The target is a DUF6907 domain-containing protein from Streptomyces.

Target sequence: MNEPRTVTLATVDHGDVTVPEPAWCAGHDDHVPVHRSDLTHYGPETTLAFRGTVLHRFLIGQAPYAALDTRELCGYLLQEEYAVSITPADLDAFAAALVEHAAVLRHQARELSVLLAGGAQ

Starting minibinder: SLKKELERRAAGLANSFKVEYQSAKGDEEKRKEIVEEIKEKLKVLAKQVAEGEEKEKLLKKVEKILKKIVEEEDEAAYKELYKVFVEYIDKKMN

Here is the predicted structure of the unmutated complex.
Amino acid sequence: MNEPRTVTLATVDHGDVTVPEPAWCAGHDDHVPVHRSDLTHYGPETTLAFRGTVLHRFLIGQAPYAALDTRELCGYLLQEEYAVSITPADLDAFAAALVEHAAVLRHQARELSVLLAGGAQ
Amino acid sequence: SLKKELERRAAGLANSFKVEYQSAKGDEEKRKEIVEEIKEKLKVLAKQVAEGEEKEKLLKKVEKILKKIVEEEDEAAYKELYKVFVEYIDKKMN
Repeated sequence: MNEPRTVTLATVDHGDVTVPEPAWCAGHDDHVPVHRSDLTHYGPETTLAFRGTVLHRFLIGQAPYAALDTRELCGYLLQEEYAVSITPADLDAFAAALVEHAAVLRHQARELSVLLAGGAQ
Repeated sequence: SLKKELERRAAGLANSFKVEYQSAKGDEEKRKEIVEEIKEKLKVLAKQVAEGEEKEKLLKKVEKILKKIVEEEDEAAYKELYKVFVEYIDKKMN
């Protein structure tokens, strides 16, 4: 049977809410109760880490009942602070990590575009 | 993991508040509504990452950060909202 996949998620203001679960969603095993307007599907997380510190995170996501923010499928981008002294060799390594991460983000932008185009159809 | 989920919640709340609050510039009634809504949502998150005295300390820090945003228009304070919750999530999970 080809019925849409659904998931039931606890909310603090509307009890348990059953919503469609997109194919790109990484799941809700660690769900904590939130307001219904904050229910969010997230895809797999992409990270930039350097010398053991996560500096940048990206996920595809959608909050289908958002009240104030977009309900559209979008990207969520999080940038962390990082203030260190750095050697010339480490600076070169950091530059290489940035280049690799940028390529991943360009791929994610294309994937997001494909998903948005498919949803419009 | 629960840690990643709570971090995403903190980031999402800080971001949605930033977007909506900045978009409502010049509309003081709407801004008051946005501030009251984020306070309620942050209380829910605070209960999930801290208890007792630690929760009260967290809520006091949140109040101070919100004052920076509302009274001082401190652009960096939105990130402080996210970071203060990460701090308490780390405490809880470690």

Every structure and every effect on binding described here comes from computation, with no experimental measurement behind it.

For Q48Y, on the binder's second helix, predicted binding to the target is higher. Glutamine and tyrosine both rest against the target's V32 and hydrogen-bond to the backbone of P33, so the benefit may come from a ring that covers the nonpolar valine better. Farther off, the binder's N15 gains a hydrogen bond to the target's D69. This variant becomes the template, the design that new mutations are made on and compared with.

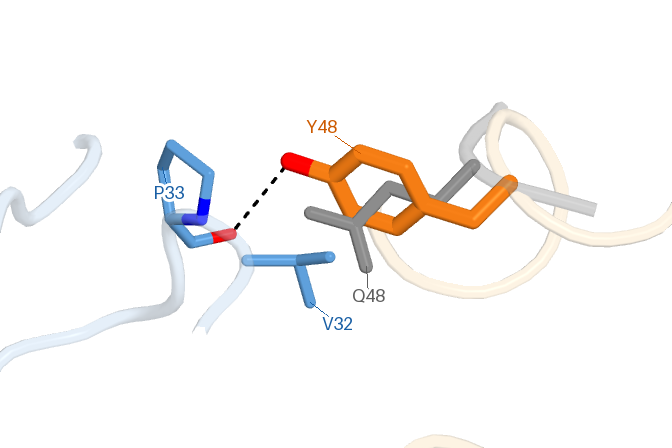
Q48Y beside the target's V32 and P33, with the old side chain in gray, the new one in orange and target residues in blue. These views use one predicted model apiece and draw its polar contacts as dashes; only those that persist from model to model count as bonds in the text.

The R8F variant's modelled engagement with the target fades. On the first helix, arginine lies against the target's Y42 and L59 and forms a salt bridge with E45. Phenylalanine spreads farther, over Y42, E45, R57, L59, Y76 and L78, but cannot pair charges. In this template, the broader contact apparently does not repay the lost bridge and the other contacts that slip, so the mutation is dropped.

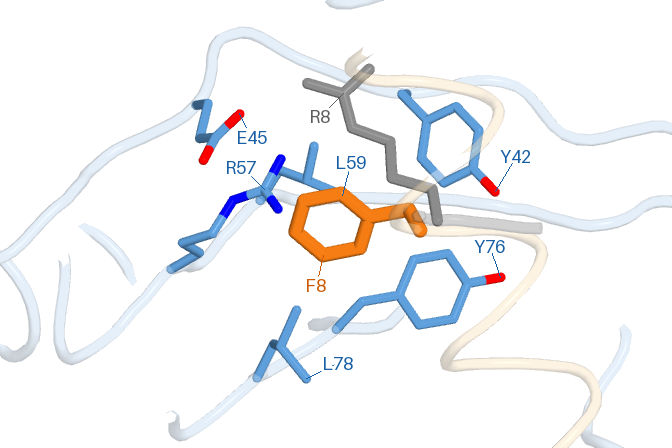
R8F among the target's Y42, E45, R57, L59, Y76 and L78.

In the variant with R9Y and Y48Q, the predicted bond with the target is weaker than in the template. Y9 keeps the arginine's contact with the target's V34 and hydrogen-bonds to D38 itself instead of its backbone. Q48 loses the hydrogen bond to the target's P33. Undoing the earlier gain at position 48 could explain the decline, leaving the effect of Y9 uncertain.

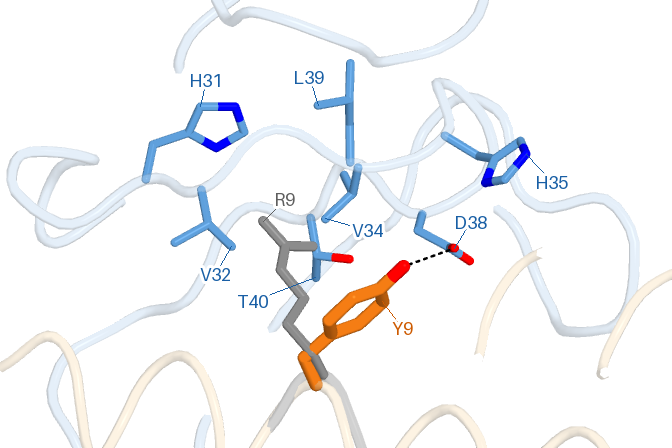
R9Y near the target's V34 and D38.

Predicted affinity goes up for E5R with E37I. The binder's E5 sits against the target's D30, one acid beside another. Arginine makes that a salt bridge, while also touching Y42 and hydrogen-bonding to the backbone of G27. On the second helix, I37 gives a previously idle position a nonpolar contact with the target's L68. Either mutation could be responsible, and both enter the template.

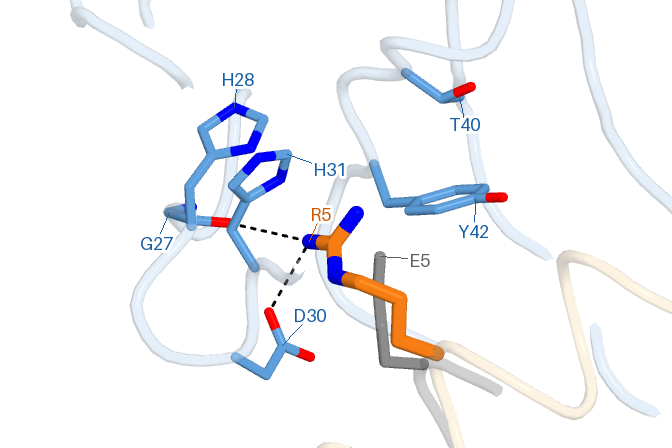
E5R with the target's G27, D30 and Y42.

For E7R, S16N, V44L and K79G together, computed binding is lower. R7 replaces a salt bridge to the target's R57 with a like charge, although it finds a new partner in E80. G79 gives up a bridge to the target's E81. N16 keeps its neighbors, and L44 adds the target's V34 to V12 and H35. The disrupted charge pairs are plausible causes, and the template stays as it is.

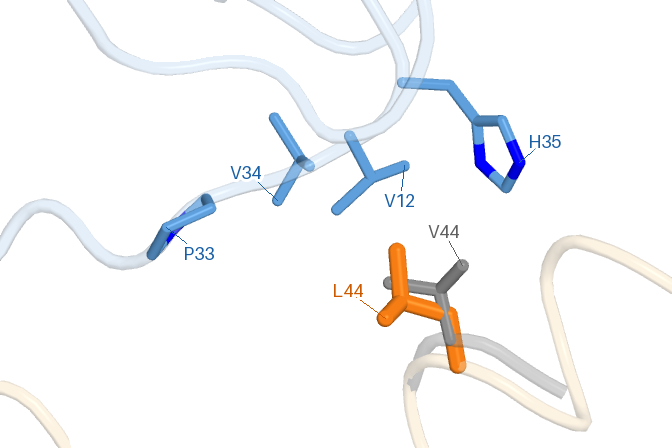
V44L next to the target's V12, V34 and H35.

The R9W variant's predicted engagement with the target intensifies. In the current template, R9 holds the target's D38 through a salt bridge and a backbone hydrogen bond. Tryptophan gives up both and lies across V34 and D38, suggesting that a broad ring can be worth more here than a charge. The binder's E20 also picks up a hydrogen bond to the backbone of the target's D69. W9 is carried forward.

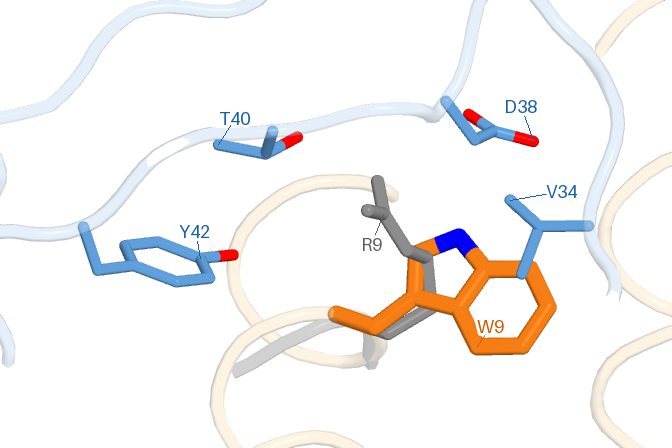
R9W by the target's V34 and D38.

With R5A, R8Y, Y48Q and K83Q, the modelled bond with the target is much weaker than in the template. Alanine loses R5's salt bridge to the target's D30 and its hydrogen bonds to the G27 and T40 backbones. Q48 lets go of the target's P33, and Q83 of E80. Y8 makes broad contact and hydrogen-bonds to the target's E45 and the backbone of F58, but any benefit seems swamped by those losses.

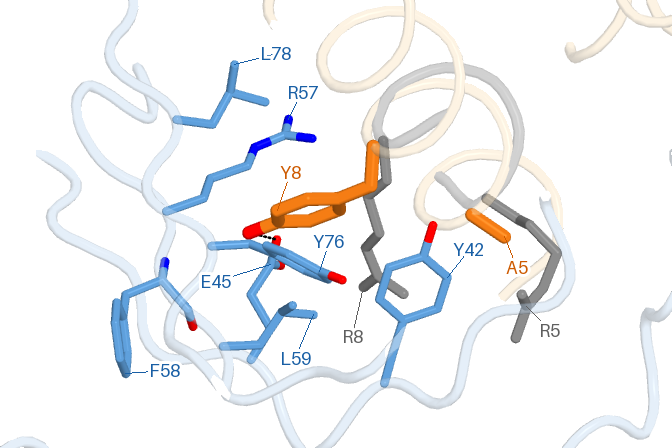
R8Y and R5A, with target residues including Y42, E45, R57 and F58.

Predicted affinity rises for the variant combining E7D, R8F, L45H and E87K. D7 keeps the salt bridge to the target's R57 and also nestles against it, while F8 again covers the patch around Y42, L59, Y76 and L78. H45 reaches the target's V34 and D38, where leucine had no lasting contact. W9 leaves that valine and hydrogen-bonds to D38, and position 87 stays out of the interface.

All four mutations join the template. Since R8F alone lowered the prediction earlier, either its surroundings now suit it better or the other mutations outweigh its cost.

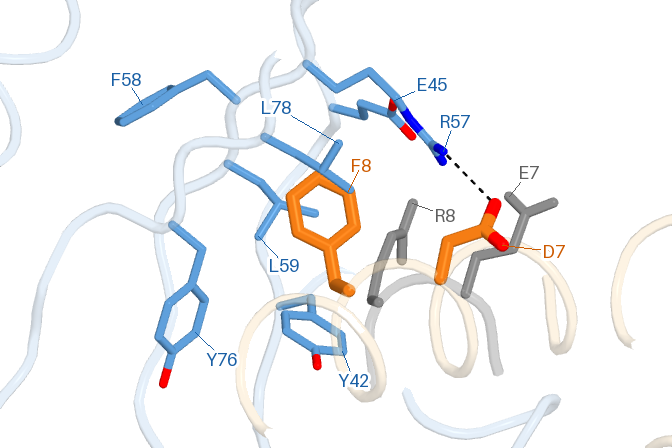
R8F and E7D facing the target's Y42, E45, R57, L59, Y76 and L78.

For K83N, on the fourth helix, predicted binding is far lower. The lysine now forms its salt bridge with the target's E81, which the shorter, neutral asparagine only grazes. The binder's H45 and I38 lose their contacts too, so this charge pair may help hold the whole binder in position. K83 stays.

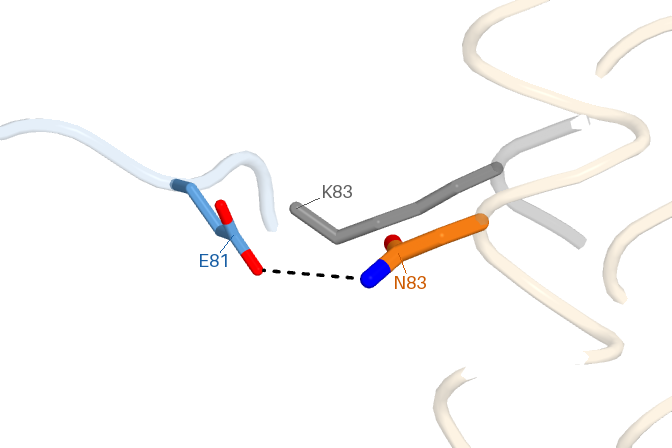
K83N opposite the target's E81.

Modelled engagement fades sharply with L2M, K4E, F8D and H45V. D8 gains a salt bridge to the target's R57 but abandons L59, Y76 and L78, a largely nonpolar surface that is a poor match for an acid. E4 puts a negative charge beside the target's E45. M2 loosens the contact with the target's V32, and V45 no longer reaches V34 or D38. The blame cannot be divided among them, and none is kept.

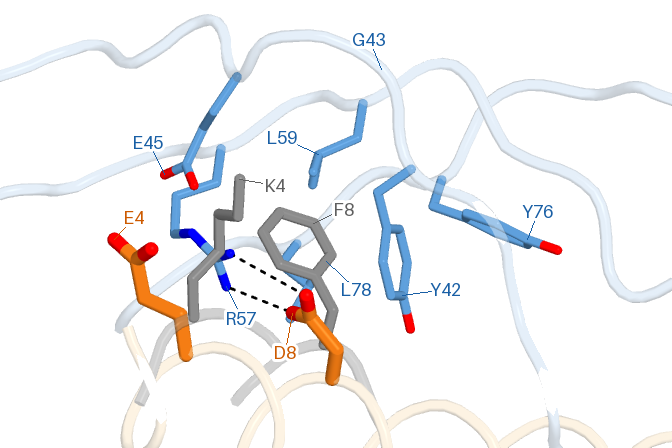
F8D and K4E near the target's Y42, E45, R57 and L59.

In the Y48N variant, the computed bond with the target is weaker than in the template. Asparagine still touches the target's V32 and hydrogen-bonds to the backbone of P33, but no longer lies against the proline. As with glutamine, the hydrogen bond alone seems no substitute for the ring, so tyrosine remains.

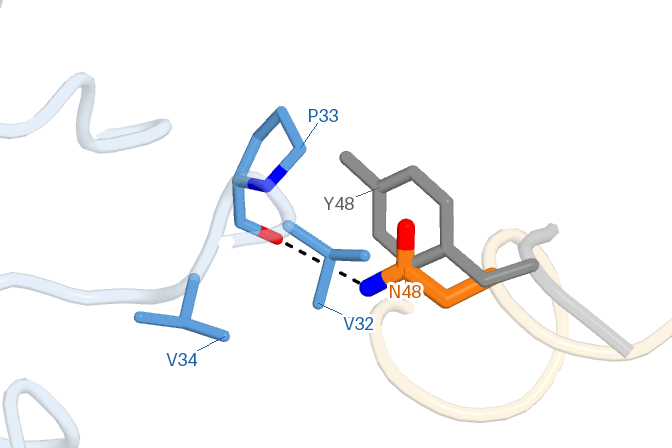
Y48N alongside the target's V32, P33 and V34.

Predicted affinity for the H45G variant goes down. Without a side chain, this position loses the target's V34 and D38, and the binder's W9 loses its hydrogen bond to D38 as well. Histidine therefore appears to contribute in its own right, perhaps partly by steadying the tryptophan, and it is retained.

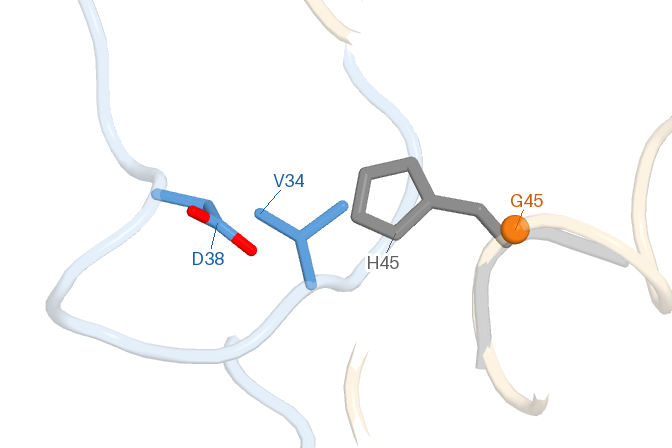
H45G across from the target's V34 and D38.

For R5Q with Y48Q, computed binding is much lower. Q5 retains only the contact with the target's Y42, losing the D30 salt bridge and the hydrogen bonds to G27 and T40. Q48 keeps its hydrogen bond to the target's P33 but covers less surface. The large drop probably reflects both losses, though their shares are unknown.

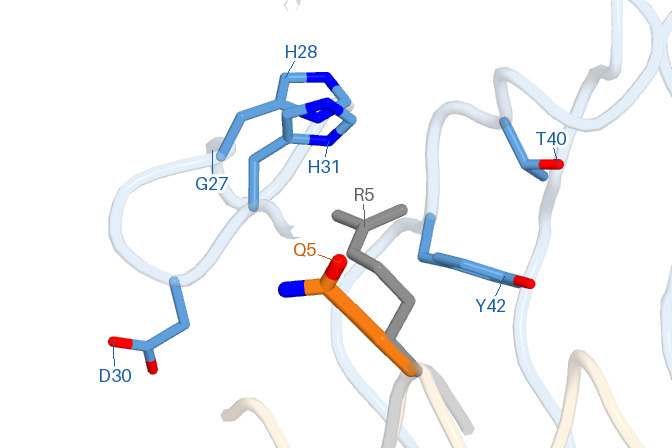
R5Q among the target's G27, D30, T40 and Y42.

With R5Q and F8I, predicted engagement falls off steeply. Glutamine again fails to reproduce the arginine's network, only brushing the target's D30, H31 and V32. Isoleucine keeps the target's Y42, L59 and L78 but misses E45, R57 and Y76. Being nonpolar may not be enough to cover this wide patch, although the change at position 5 clouds the comparison.

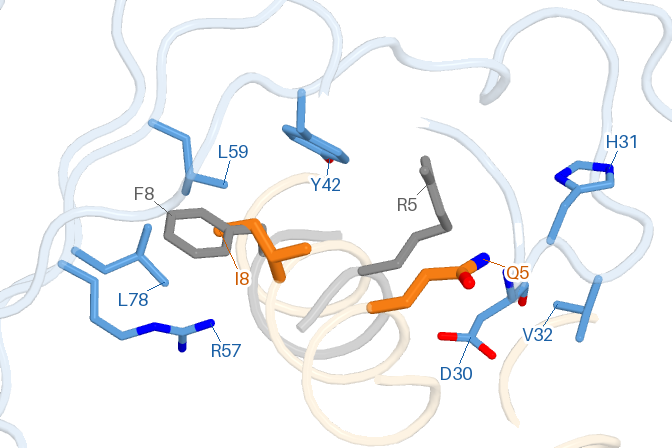
F8I and R5Q with the target's D30, Y42, L59 and L78.

In the variant carrying E40R and H45I, the predicted bond is weaker than in the template. Position 40 merely skims the target's H35 with either charge. I45 fails to hold the target's V34 and D38, and the binder's W9 and V44 also lose contacts. That makes H45I the likelier cause: like leucine and valine, isoleucine does not reproduce histidine's fit.

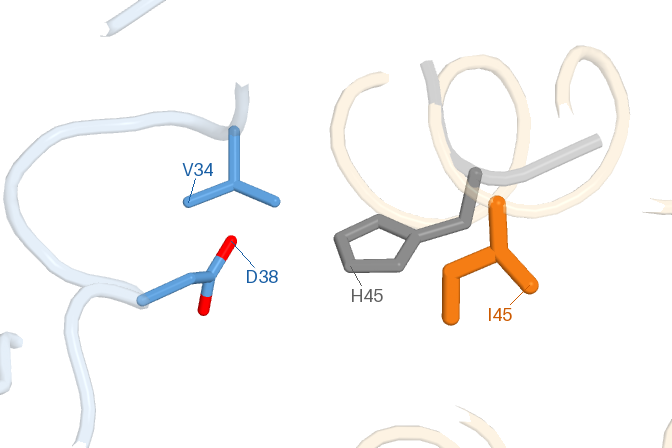
H45I near the target's V34 and D38.

Predicted affinity drops a long way for A11E with E20D. E11 still touches the target's L78, but sets a charge against a nonpolar side chain. D20 keeps the target's L68 and gains a hydrogen bond to the backbone of D69, while coming close to that residue's negative charge. Either acid could be costly, and neither is adopted.

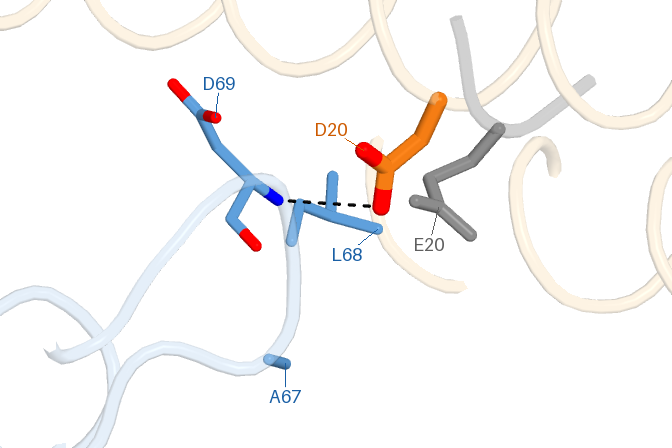
E20D beside the target's A67, L68 and D69.

For Y48R, modelled binding is far lower. Arginine touches the target's V32 and V34 but loses P33 altogether, hydrogen bond included. A flexible, charged side chain seems poorly suited to this nonpolar stretch of loop, and the template keeps its tyrosine.

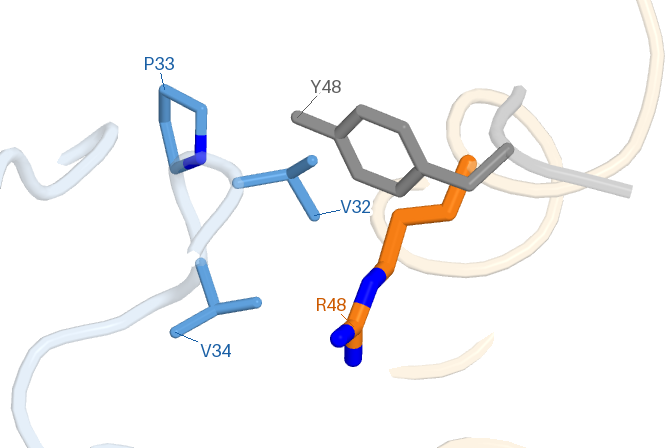
Y48R against the target's V32, P33 and V34.

The variant with S1A, S16V, E20K and V44S shows much weaker predicted engagement. A1 is as peripheral as the serine was, and V16 and K20 both stay on the target's L68. The clearest loss is at position 44, where valine fits against the target's V12, V34 and H35 and the small, polar serine makes only glancing contact. That is a likely contributor, though it is not tested alone.

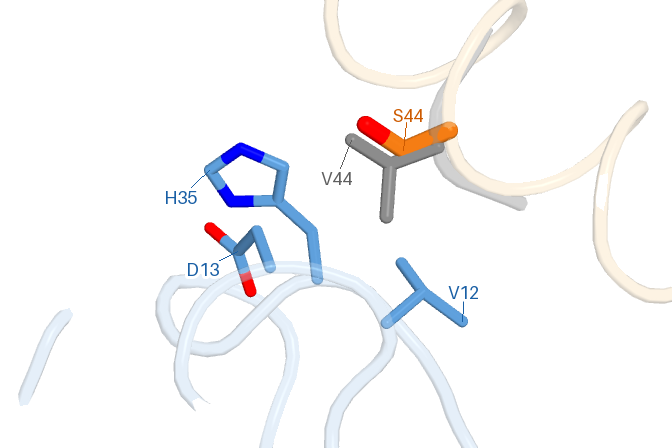
V44S near the target's V12, D13 and H35, with the old binder laid onto the new pose.

With L2Y, E20R, I38Y and E40Q, the computed bond is far weaker than in the template. Y2, R20 and Q40 keep much the same target neighbors as the residues they replace. Y38, however, loses isoleucine's contact with the target's L68, as does the binder's unchanged S16. A poorer fit around that leucine may matter, but the contacts do not fully explain so large a fall.

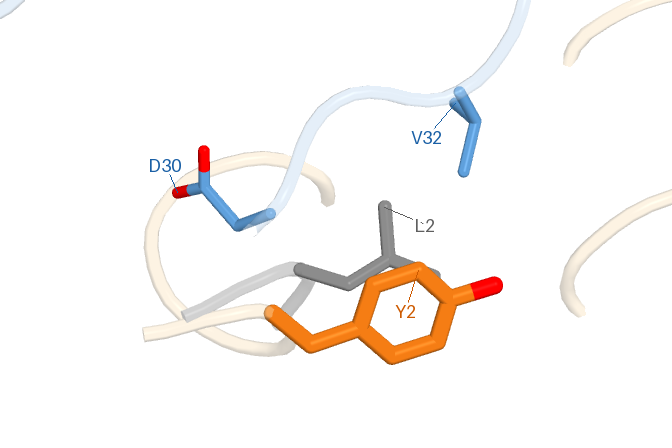
L2Y next to the target's D30 and V32.

The best design overall is the template carrying E5R, E7D, R8F, R9W, E37I, L45H, Q48Y and E87K. Its predicted binding is far better than that of the starting design, and its interface is modelled with confidence.

Final sequence: SLKKRLDFWAAGLANSFKVEYQSAKGDEEKRKEIVEIIKEKLKVHAKYVAEGEEKEKLLKKVEKILKKIVEEEDEAAYKELYKVFVKYIDKKMN

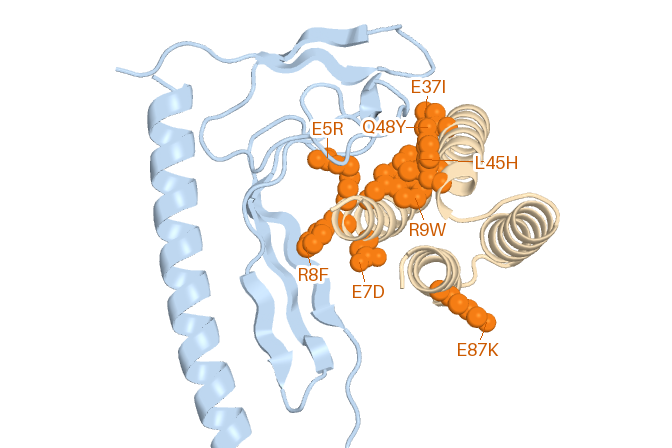
The final complex, with the target in pale blue, the binder in pale orange and side chains that differ from the start as orange spheres.

The predictions favor a binder that combines rings with well-placed charges. The evidence from single mutations supports tyrosine at 48 on the target's V32 and P33, tryptophan at 9 by D38, histidine at 45 against V34 and D38, and lysine at 83 paired with E81.

Grouped mutations give less certain support to arginine at 5, which ties together the target's D30 and the G27 and T40 backbones, and to an acid at 7 facing R57. Phenylalanine at 8 covers the target's Y42, L59, Y76 and L78, though its value may depend on its neighbors. Compact nonpolar residues appear to suit position 44, by the target's V12, and positions 37 and 38, by L68.

The models argue against swapping the rings at 45 and 48 for small, aliphatic or charged side chains, and against neutralizing R5 or K83. They also suggest keeping acids off the nonpolar patch under positions 8 and 11, and avoiding new like charges beside the target's E45, R57 and D69.